# Substitutions in a nanobody against an actinomycete UPF0102 protein

The target was the UPF0102 protein SAMN04489806_3267 from Actinomycetes, or possibly one domain of it.

Target sequence: MQASTSTREFGARGEQLAADYLTGSGYEIVERNWRCPHGEIDIIARRGDTVVFVEVKTRSGIGFGHPFEAVTRDKVRRLRRLVGAWCAQTAPRPRRMRIDVIGILWPPDGEPALEHLKQVG

The site was a surface of β-strands and neighbouring loops, with hydrophobic and charged side chains close together. The binder was a 119-residue nanobody (VHH).

Starting design: DVQLVESGGGLVQAGGSLRLSCAASGFTSRLSITYWGRQAPGKGREWVSGIFRRSSNIAYAKSVKGRFTISRDNAKNTLYLQMNNLKPEDTALYYCARIDFLANGAEYWGQGTQVTVSS

Structure prediction before any mutation:
């Protein structure tokens, strides 16, 4: 492993893996890293008449996470607000929308493992 | 609260086998992975093997592939690690951990169970 891989670079590798997975699963990538004043959506994809907003989380499995870091309903609300902001900028409004999460475990010396959880919200 | 309790460690001769168990309790999200790691004296932590809660997606570290098998019993909420053909370099504190991807990647750790492989 090179001397350092930043947290941003590690996250970007995970996001790319997720994008490749989605493409290989029949999704079209509409946008990546869409930003507005309220935050960022990692991947926006489409399958049929459904637009899917995907959050990607990547972990190495050799660090310490924060056991107290809460699952917050505020994160779901924030993501819904981001979706609303995207819809306001993008016309016509999609017929169906869905929020998904992709979790990736990518150890430094191992192959990544990925799971896609559909419709988390 | 999530709690993970490992058991099954001990002293074994090289070439032998052990089966580790990780009893889990508390909340488990739909998108989580439970994995085994280990730490030998004076060395950093090493990831060993993990399994996602909902899928059969399993991964192994190169150093243990073919010798170790991860499995789970959903009815008992228990993760297992079958370790065969053990080598002295497998000597370590083995711990169970869980990542909850719906909780922003929060990690939870057990206290570990010692495995010592003598030559």
């Amino acid at each position: 492993m090179q001397a350092s891989t930043s947290t941003r670079e590690f996250g970007a590798r995970g996001e790319q893996l997720a994008a490749d997975y989605l493409t290989g699963s029949g999704y079209e990538i509409v946008e990546r890293n869409w930003r507005c004043p309220h935050g960022e959506i990692d991947i926006i994809a489409r399958r049929g008449d459904t637009v899917v907003f995907v959050e990607v989380k990547t972990r190495s499995g050799i660090g310490f996470g924060h056991p107290f870091e809460a699952v917050t309903r505020d994160k779901v609300r924030r993501l819904r607000r981001l979706v609303g902001a995207w819809c306001a900028q993008t016309a016509p409004r999609p017929r169906r929308m869905r929020i998904d999460v992709i979790g990736i475990l990518w150890p430094p010396d191992g192959e990544p493992a990925l799971e896609h959880l559909k419709q988390v919200g | 609260d999530v709690q993970l309790v490992e058991s099954g460690g001990g002293l074994v001769q090289a070439g032998g086998s052990l089966r580790l168990s990780c009893a889990a309790s508390g909340f488990t999200s739909r998108l989580s992975i439970t994995y085994w790691g280990r730490q030998a004296p004076g060395k950093g932590r090493e990831w060993v093997s993990g399994i996602f809660r909902r899928s059969s997606n399993i991964a192994y570290a190169k150093s243990v592939k073919g010798r170790f098998t991860i499995s789970r019993d959903n009815a008992k909420n228990t993760l297992y690690l079958q370790m065969n053909n053990l080598k002295p370099e497998d000597t370590a504190l083995y711990y169970c951990a869980r990542i909850d991807f719906l909780a922003n990647g929060a990690e939870y750790w057990g206290q570990g169970t010692q495995v010592t492989v003598s030559s």

The target's strands presented nonpolar Val101, Gly103, Leu105, Ala113 and Leu117 alongside charged Lys57, Arg59 and Glu115, and its loops supplied Gly61, Phe68, Val71 and Pro107. Numbering is sequential along each chain and follows no antibody scheme.

All structures and binding outcomes here were computed predictions, and none was measured in an assay. A script chose the substitutions and applied each trial to the working design, the best one so far. Substitutions were carried forward only when predicted binding improved.

## Trial 1: L102V

With L102V, the binder was predicted to grip the target more loosely than the starting design did. Leu102, in CDR3, had rested against target Val101 and Leu117, whereas the variant could not be placed reliably. Valine is shorter and branches nearer the backbone, which may have suited this version of the binder less well, but no new contacts were available to show why.

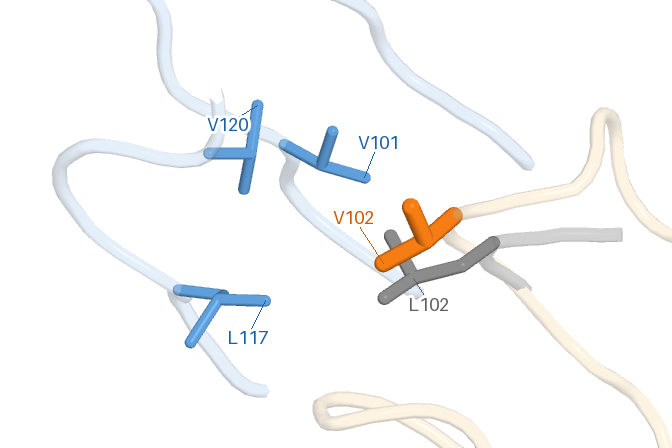
L102V near target Val101, Leu117 and Val120, with the old side chain in gray, the new one in orange and target residues in blue. Only one of the repeated predictions is pictured each time, with dashes for its possible hydrogen bonds; the description keeps to bonds found in a majority of the models.

## Trial 2: L31S

Once L31S was introduced, the modelled interaction weakened. In CDR1, Leu31 had touched target Val101, Glu115 and Leu117, of which serine reached only Leu117. Binder Ser55 and Asn57 also lost their hydrogen bonds to the target. A small polar side chain probably covered this largely hydrophobic patch poorly, and new contacts with target Phe68 and Val120 did not compensate.

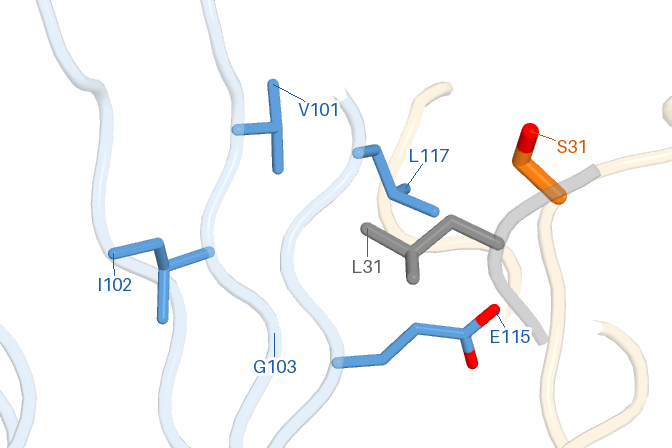
L31S beside target Val101, Glu115 and Leu117.

## Trial 3: L102Q

The L102Q variant was predicted to bind far less tightly than the working design. No dependable binding arrangement emerged. Glutamine put a polar amide where leucine had met target Val101 and Leu117, whose side chains cannot replace the hydrogen bonds that an amide makes with water. This may explain why it fared worse than valine.

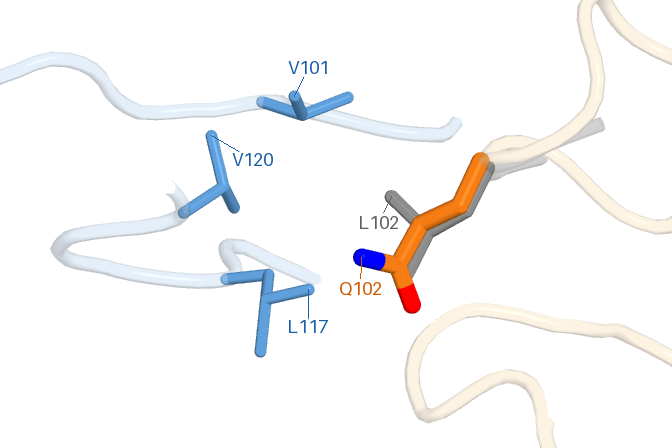
L102Q with target Val101, Leu117 and Val120.

## Trial 4: S55N

S55N loosened the binder's predicted grip. Ser55, in CDR2, had formed a hydrogen bond with target Glu115, while asparagine only lay against that residue. Binder Arg54 also came into contact with it, and binder Trp109 met target Gly63. The longer amide may have fitted less well beside the carboxylate than the compact hydroxyl did.

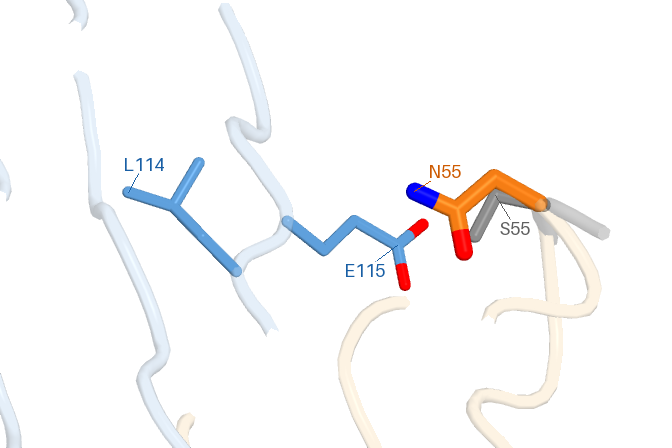
S55N next to target Leu114 and Glu115.

## Trial 5: F101L

With F101L in place, the computed interaction weakened. Phe101, in CDR3, had lain against target Lys57, Arg59, Gly103 and Ile104. Leucine instead touched target Phe68 and formed a backbone hydrogen bond with Val71, exchanging strand contacts for loop contacts. A flat ring can cover the space above a glycine and the hydrocarbon stems of basic residues, and leucine probably did this less well.

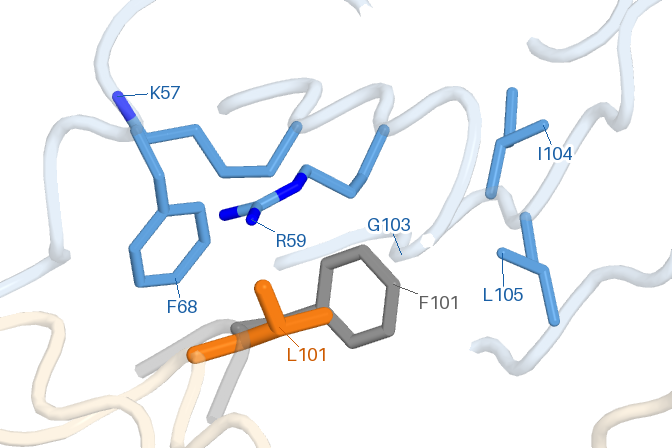
F101L among target Lys57, Arg59, Phe68, Gly103 and Ile104.

## Trial 6: N57S

The N57S variant was expected to bind less tightly than the working design. Serine preserved this CDR2 position's hydrogen bond to the backbone of target Leu114 and added contact with Ala113. Elsewhere, some packing was gained, and binder Gly105 lost its backbone hydrogen bond to target Arg59. These mixed changes did not clearly explain the decline.

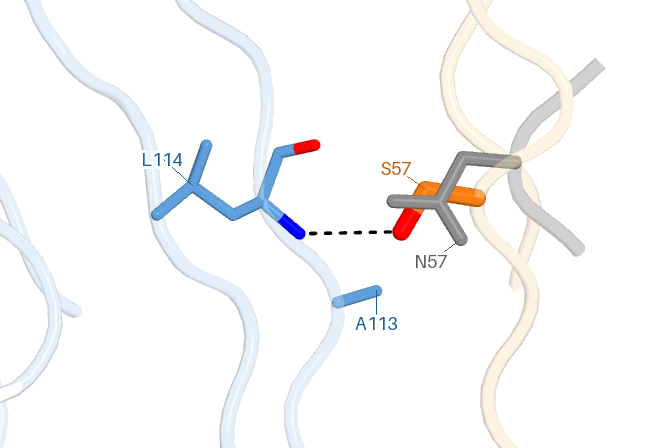
N57S alongside target Ala113 and Leu114.

## Trial 7: G105F

After G105F, the binder was predicted to hold the target far more loosely. The backbone of Gly105, in CDR3, had formed a hydrogen bond with target Arg59, and the variant's position on the target was uncertain. Glycine needs little room and permits unusual backbone angles, so the ring may have crowded the interface or distorted the loop.

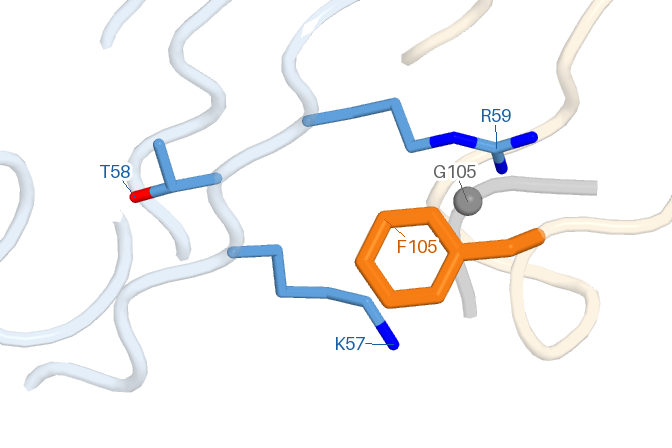
G105F near target Lys57, Thr58 and Arg59.

## Trial 8: F52I and L102Y

Introducing F52I and L102Y together greatly weakened the modelled interaction. Phe52, in CDR2, had covered target Gly103, Ala113, Leu114 and Glu115, while binder Leu102 had met target Val101 and Leu117. The variant gave no reliable complex. Removing a flat ring from the first patch or adding a bulky one to the second could each have been responsible, and the effects could not be separated.

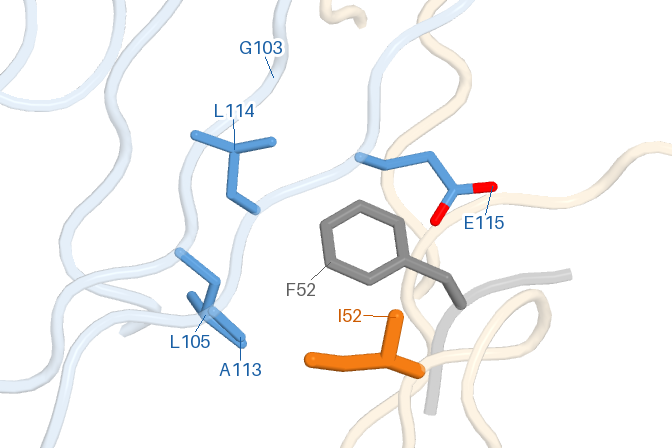
F52I with target Gly103, Ala113, Leu114 and Glu115.

## Trial 9: G105W

The G105W variant was predicted to bind much less tightly than the working design. As with phenylalanine, replacing the glycine next to target Arg59 left the binder without a trustworthy placement. The agreement suggested that this part of CDR3 could not accommodate a large aromatic group, although smaller replacements were not tested.

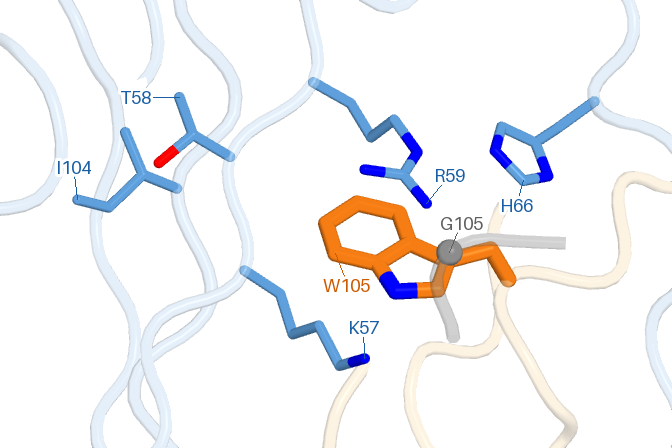
G105W near target Lys57, Arg59, His66 and Ile104.

## Trial 10: L31I

With L31I, the computed grip was looser than that of the working design. The complex was too uncertain to show whether isoleucine kept the contacts with target Val101, Glu115 and Leu117. Isoleucine matches leucine in size and is similarly hydrophobic, but branches closer to the backbone. Taken with L31S, this suggested that shape mattered here as well as hydrophobicity.

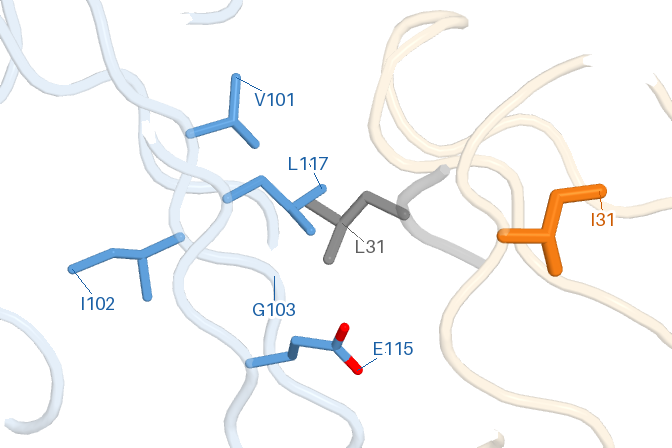
L31I beside target Val101, Glu115 and Leu117.

## Trial 11: Y35R and I99L

Once Y35R and I99L were introduced, the predicted interaction weakened. Tyr35, in CDR1, had rested on target Gly61 and formed a hydrogen bond with its backbone, while Ile99, in CDR3, had touched target Arg59. Neither new residue could be located with confidence. A positive charge near target Arg59 may have been unfavorable, but the altered branching at binder position 99 could also have contributed.

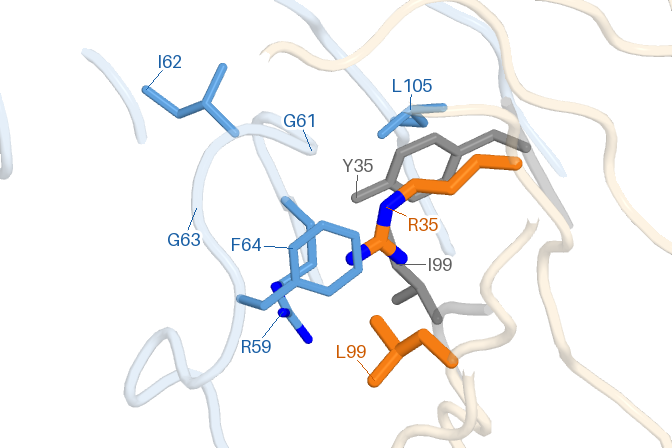
Y35R and I99L with target Arg59, Gly61, Phe64 and Leu105.

## Trial 12: F101N

The F101N variant was modelled as binding less tightly than the working design. Asparagine gave up the ring's contacts with target Lys57, Arg59, Gly103 and Ile104 and only grazed Leu117. The binder shifted, and its Leu31 came away from target Val101 and Glu115. Together with F101L, this suggested that the aromatic ring helped seat CDR3 on the strands.

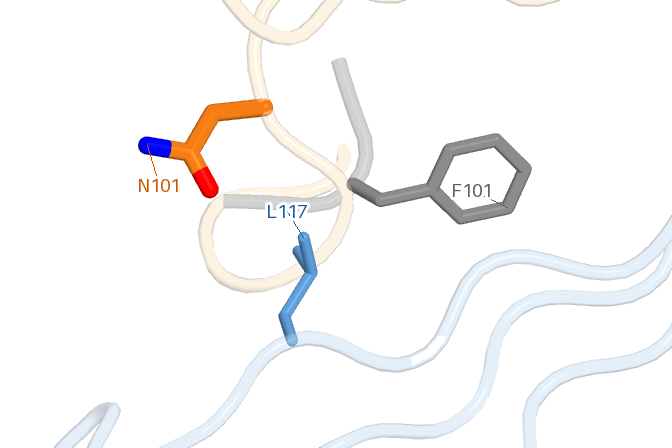
F101N near target Leu117, with the old binder superimposed on the new pose.

## Trial 13: A106G

With A106G, the binder was predicted to grip the target more tightly, and this variant became the working design. Ala106, in CDR3, had made no consistent target contact, and glycine only brushed target Phe68.

The larger changes lay nearby. Binder Phe101 left target Ile104 but gained contact with target Phe68 and a backbone hydrogen bond to Val71. Binder Asn104 and Gly105 lost their hydrogen bonds to target Lys57 and Arg59, respectively. Glycine's flexibility probably let CDR3 settle against the target loop, reaching the contacts seen with F101L while retaining the ring.

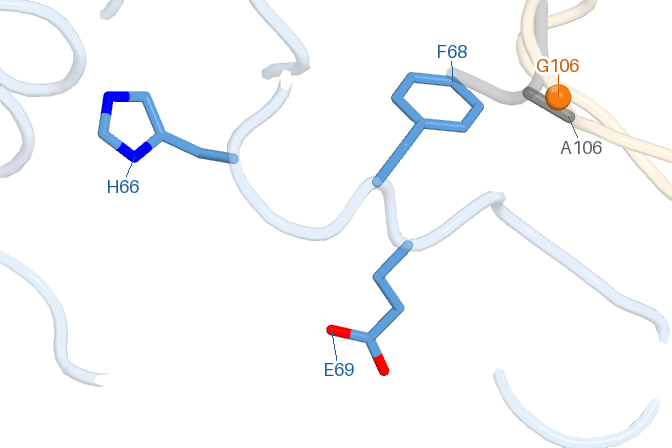
A106G next to target His66, Phe68 and Glu69.

## Trial 14: R30Y and L102V

Adding R30Y and L102V to the new working design sharply weakened the computed interaction. Binder Arg30, in CDR1, and Leu102 had both touched target Leu117, and no reliable arrangement was found after their replacement. Changing two neighbours of the same leucine may have disrupted the packing around it, but neither substitution was tested alone in this design.

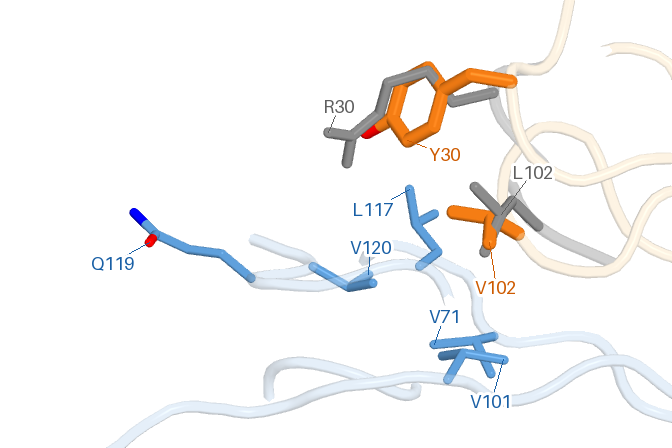
R30Y and L102V with target Val101, Leu117, Gln119 and Val120.

## Trial 15: F52W

The F52W variant was predicted to bind about as tightly as the working design and was not adopted. Tryptophan kept the contacts with target Gly103, Ala113, Leu114 and Glu115, reached Ile104, and formed a hydrogen bond with the backbone of Ala113. The strand surface apparently had room for the larger ring, although the extra contacts brought no clear benefit.

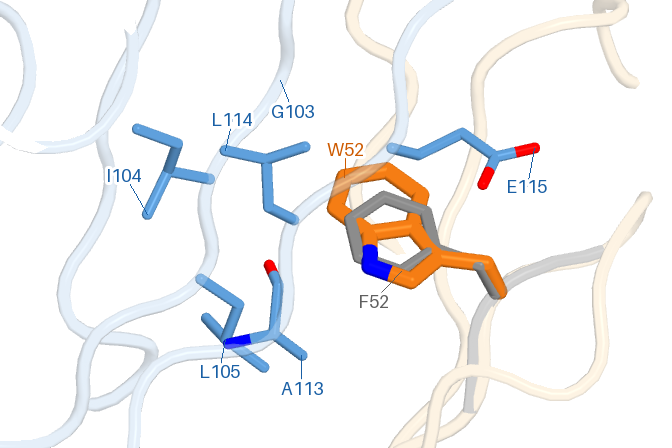
F52W over target Gly103, Ile104, Ala113, Leu114 and Glu115.

## Trial 16: I33Y

I33Y tightened the predicted grip and joined A106G in the working design. Both the old and new side chains at this CDR1 position lay against target Leu105. Around target Glu115, binder Arg54 gained packing and a backbone hydrogen bond as Ser55 lost its own bond. Binder Phe101 also lost contact with target Phe68. The broader tyrosine may have covered the leucine better, though the gain could also have come from the CDR2 adjustment.

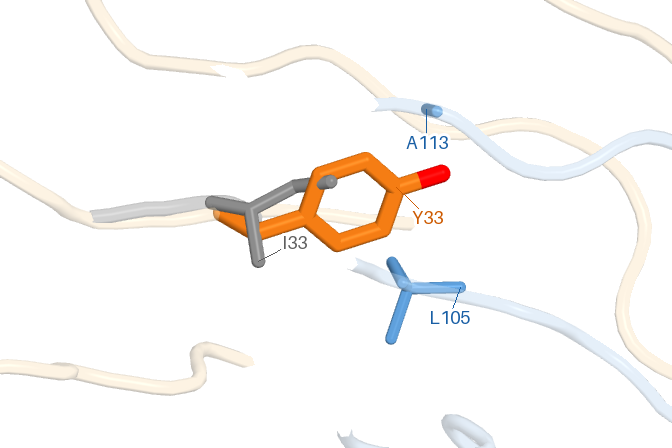
I33Y beside target Leu105 and Ala113.

## Trial 17: F52W and L102V

Once F52W and L102V were introduced together, the modelled interaction strengthened, and both were kept. Binder Trp52 covered target Gly103, Ala113, Leu114 and Glu115, without the Ile104 contact that phenylalanine had by then acquired. Binder Val102 retained leucine's contacts with target Val101 and Leu117.

In CDR3, Ala103 gained a backbone hydrogen bond to target Val71, and Phe101 returned to target Phe68 while leaving Arg59. Binder Arg54 lost its contacts with target Glu115. In earlier designs, F52W alone had been neutral and L102V alone unfavorable. The benefit therefore probably depended on their pairing, on the substitutions already adopted, or on both, and could not be assigned to either alone.

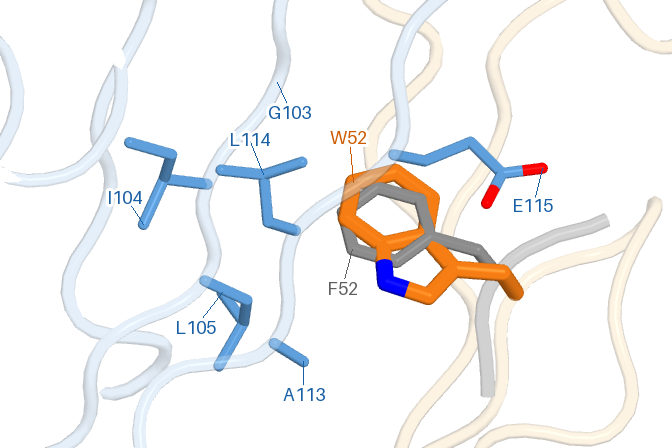
F52W with target Gly103, Leu105, Ala113, Leu114 and Glu115.

## The design carrying I33Y, F52W, L102V and A106G

The best design combined I33Y, F52W, L102V and A106G. It was predicted to bind far more tightly than the starting design, and its interface was modelled with confidence.

Final design: DVQLVESGGGLVQAGGSLRLSCAASGFTSRLSYTYWGRQAPGKGREWVSGIWRRSSNIAYAKSVKGRFTISRDNAKNTLYLQMNNLKPEDTALYYCARIDFVANGGEYWGQGTQVTVSS

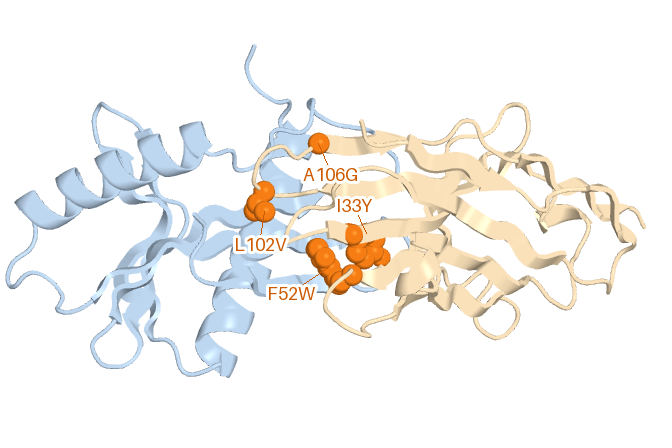
The whole final complex, with the target in pale blue, the binder in pale orange and the side chains changed by I33Y, F52W, L102V and A106G as orange spheres.

## What the target wants from a binder

The predictions favored hydrophobic cover across the target's strands. Binder Leu31 and a compact aliphatic residue at position 102 covered target Val101 and Leu117, with the choice of leucine or valine at 102 apparently depending on the rest of the binder. Aromatic residues suited the adjoining surface: binder Tyr33 on target Leu105, Phe52 or Trp52 over target Gly103 and Ala113 to Glu115, and Phe101 among target Lys57, Phe68 and Gly103.

At the edges, the predictions favored glycine at binder positions 105 and 106, with the backbones of Phe101 and Ala103 bonded to that of target Val71. In the final model, binder Tyr35 also formed a hydrogen bond with target Gly61, binder Glu107 made a salt bridge with target Arg59, and framework Trp47 lay on target Leu105 and Pro107.

The predictions disfavored large rings at binder position 105, the polar replacements tried at 31, 101 and 102, and loss of the ring at 101. Even the conservative L31I, S55N and N57S reduced predicted binding in the starting design, so chemical similarity alone did not make a substitution safe.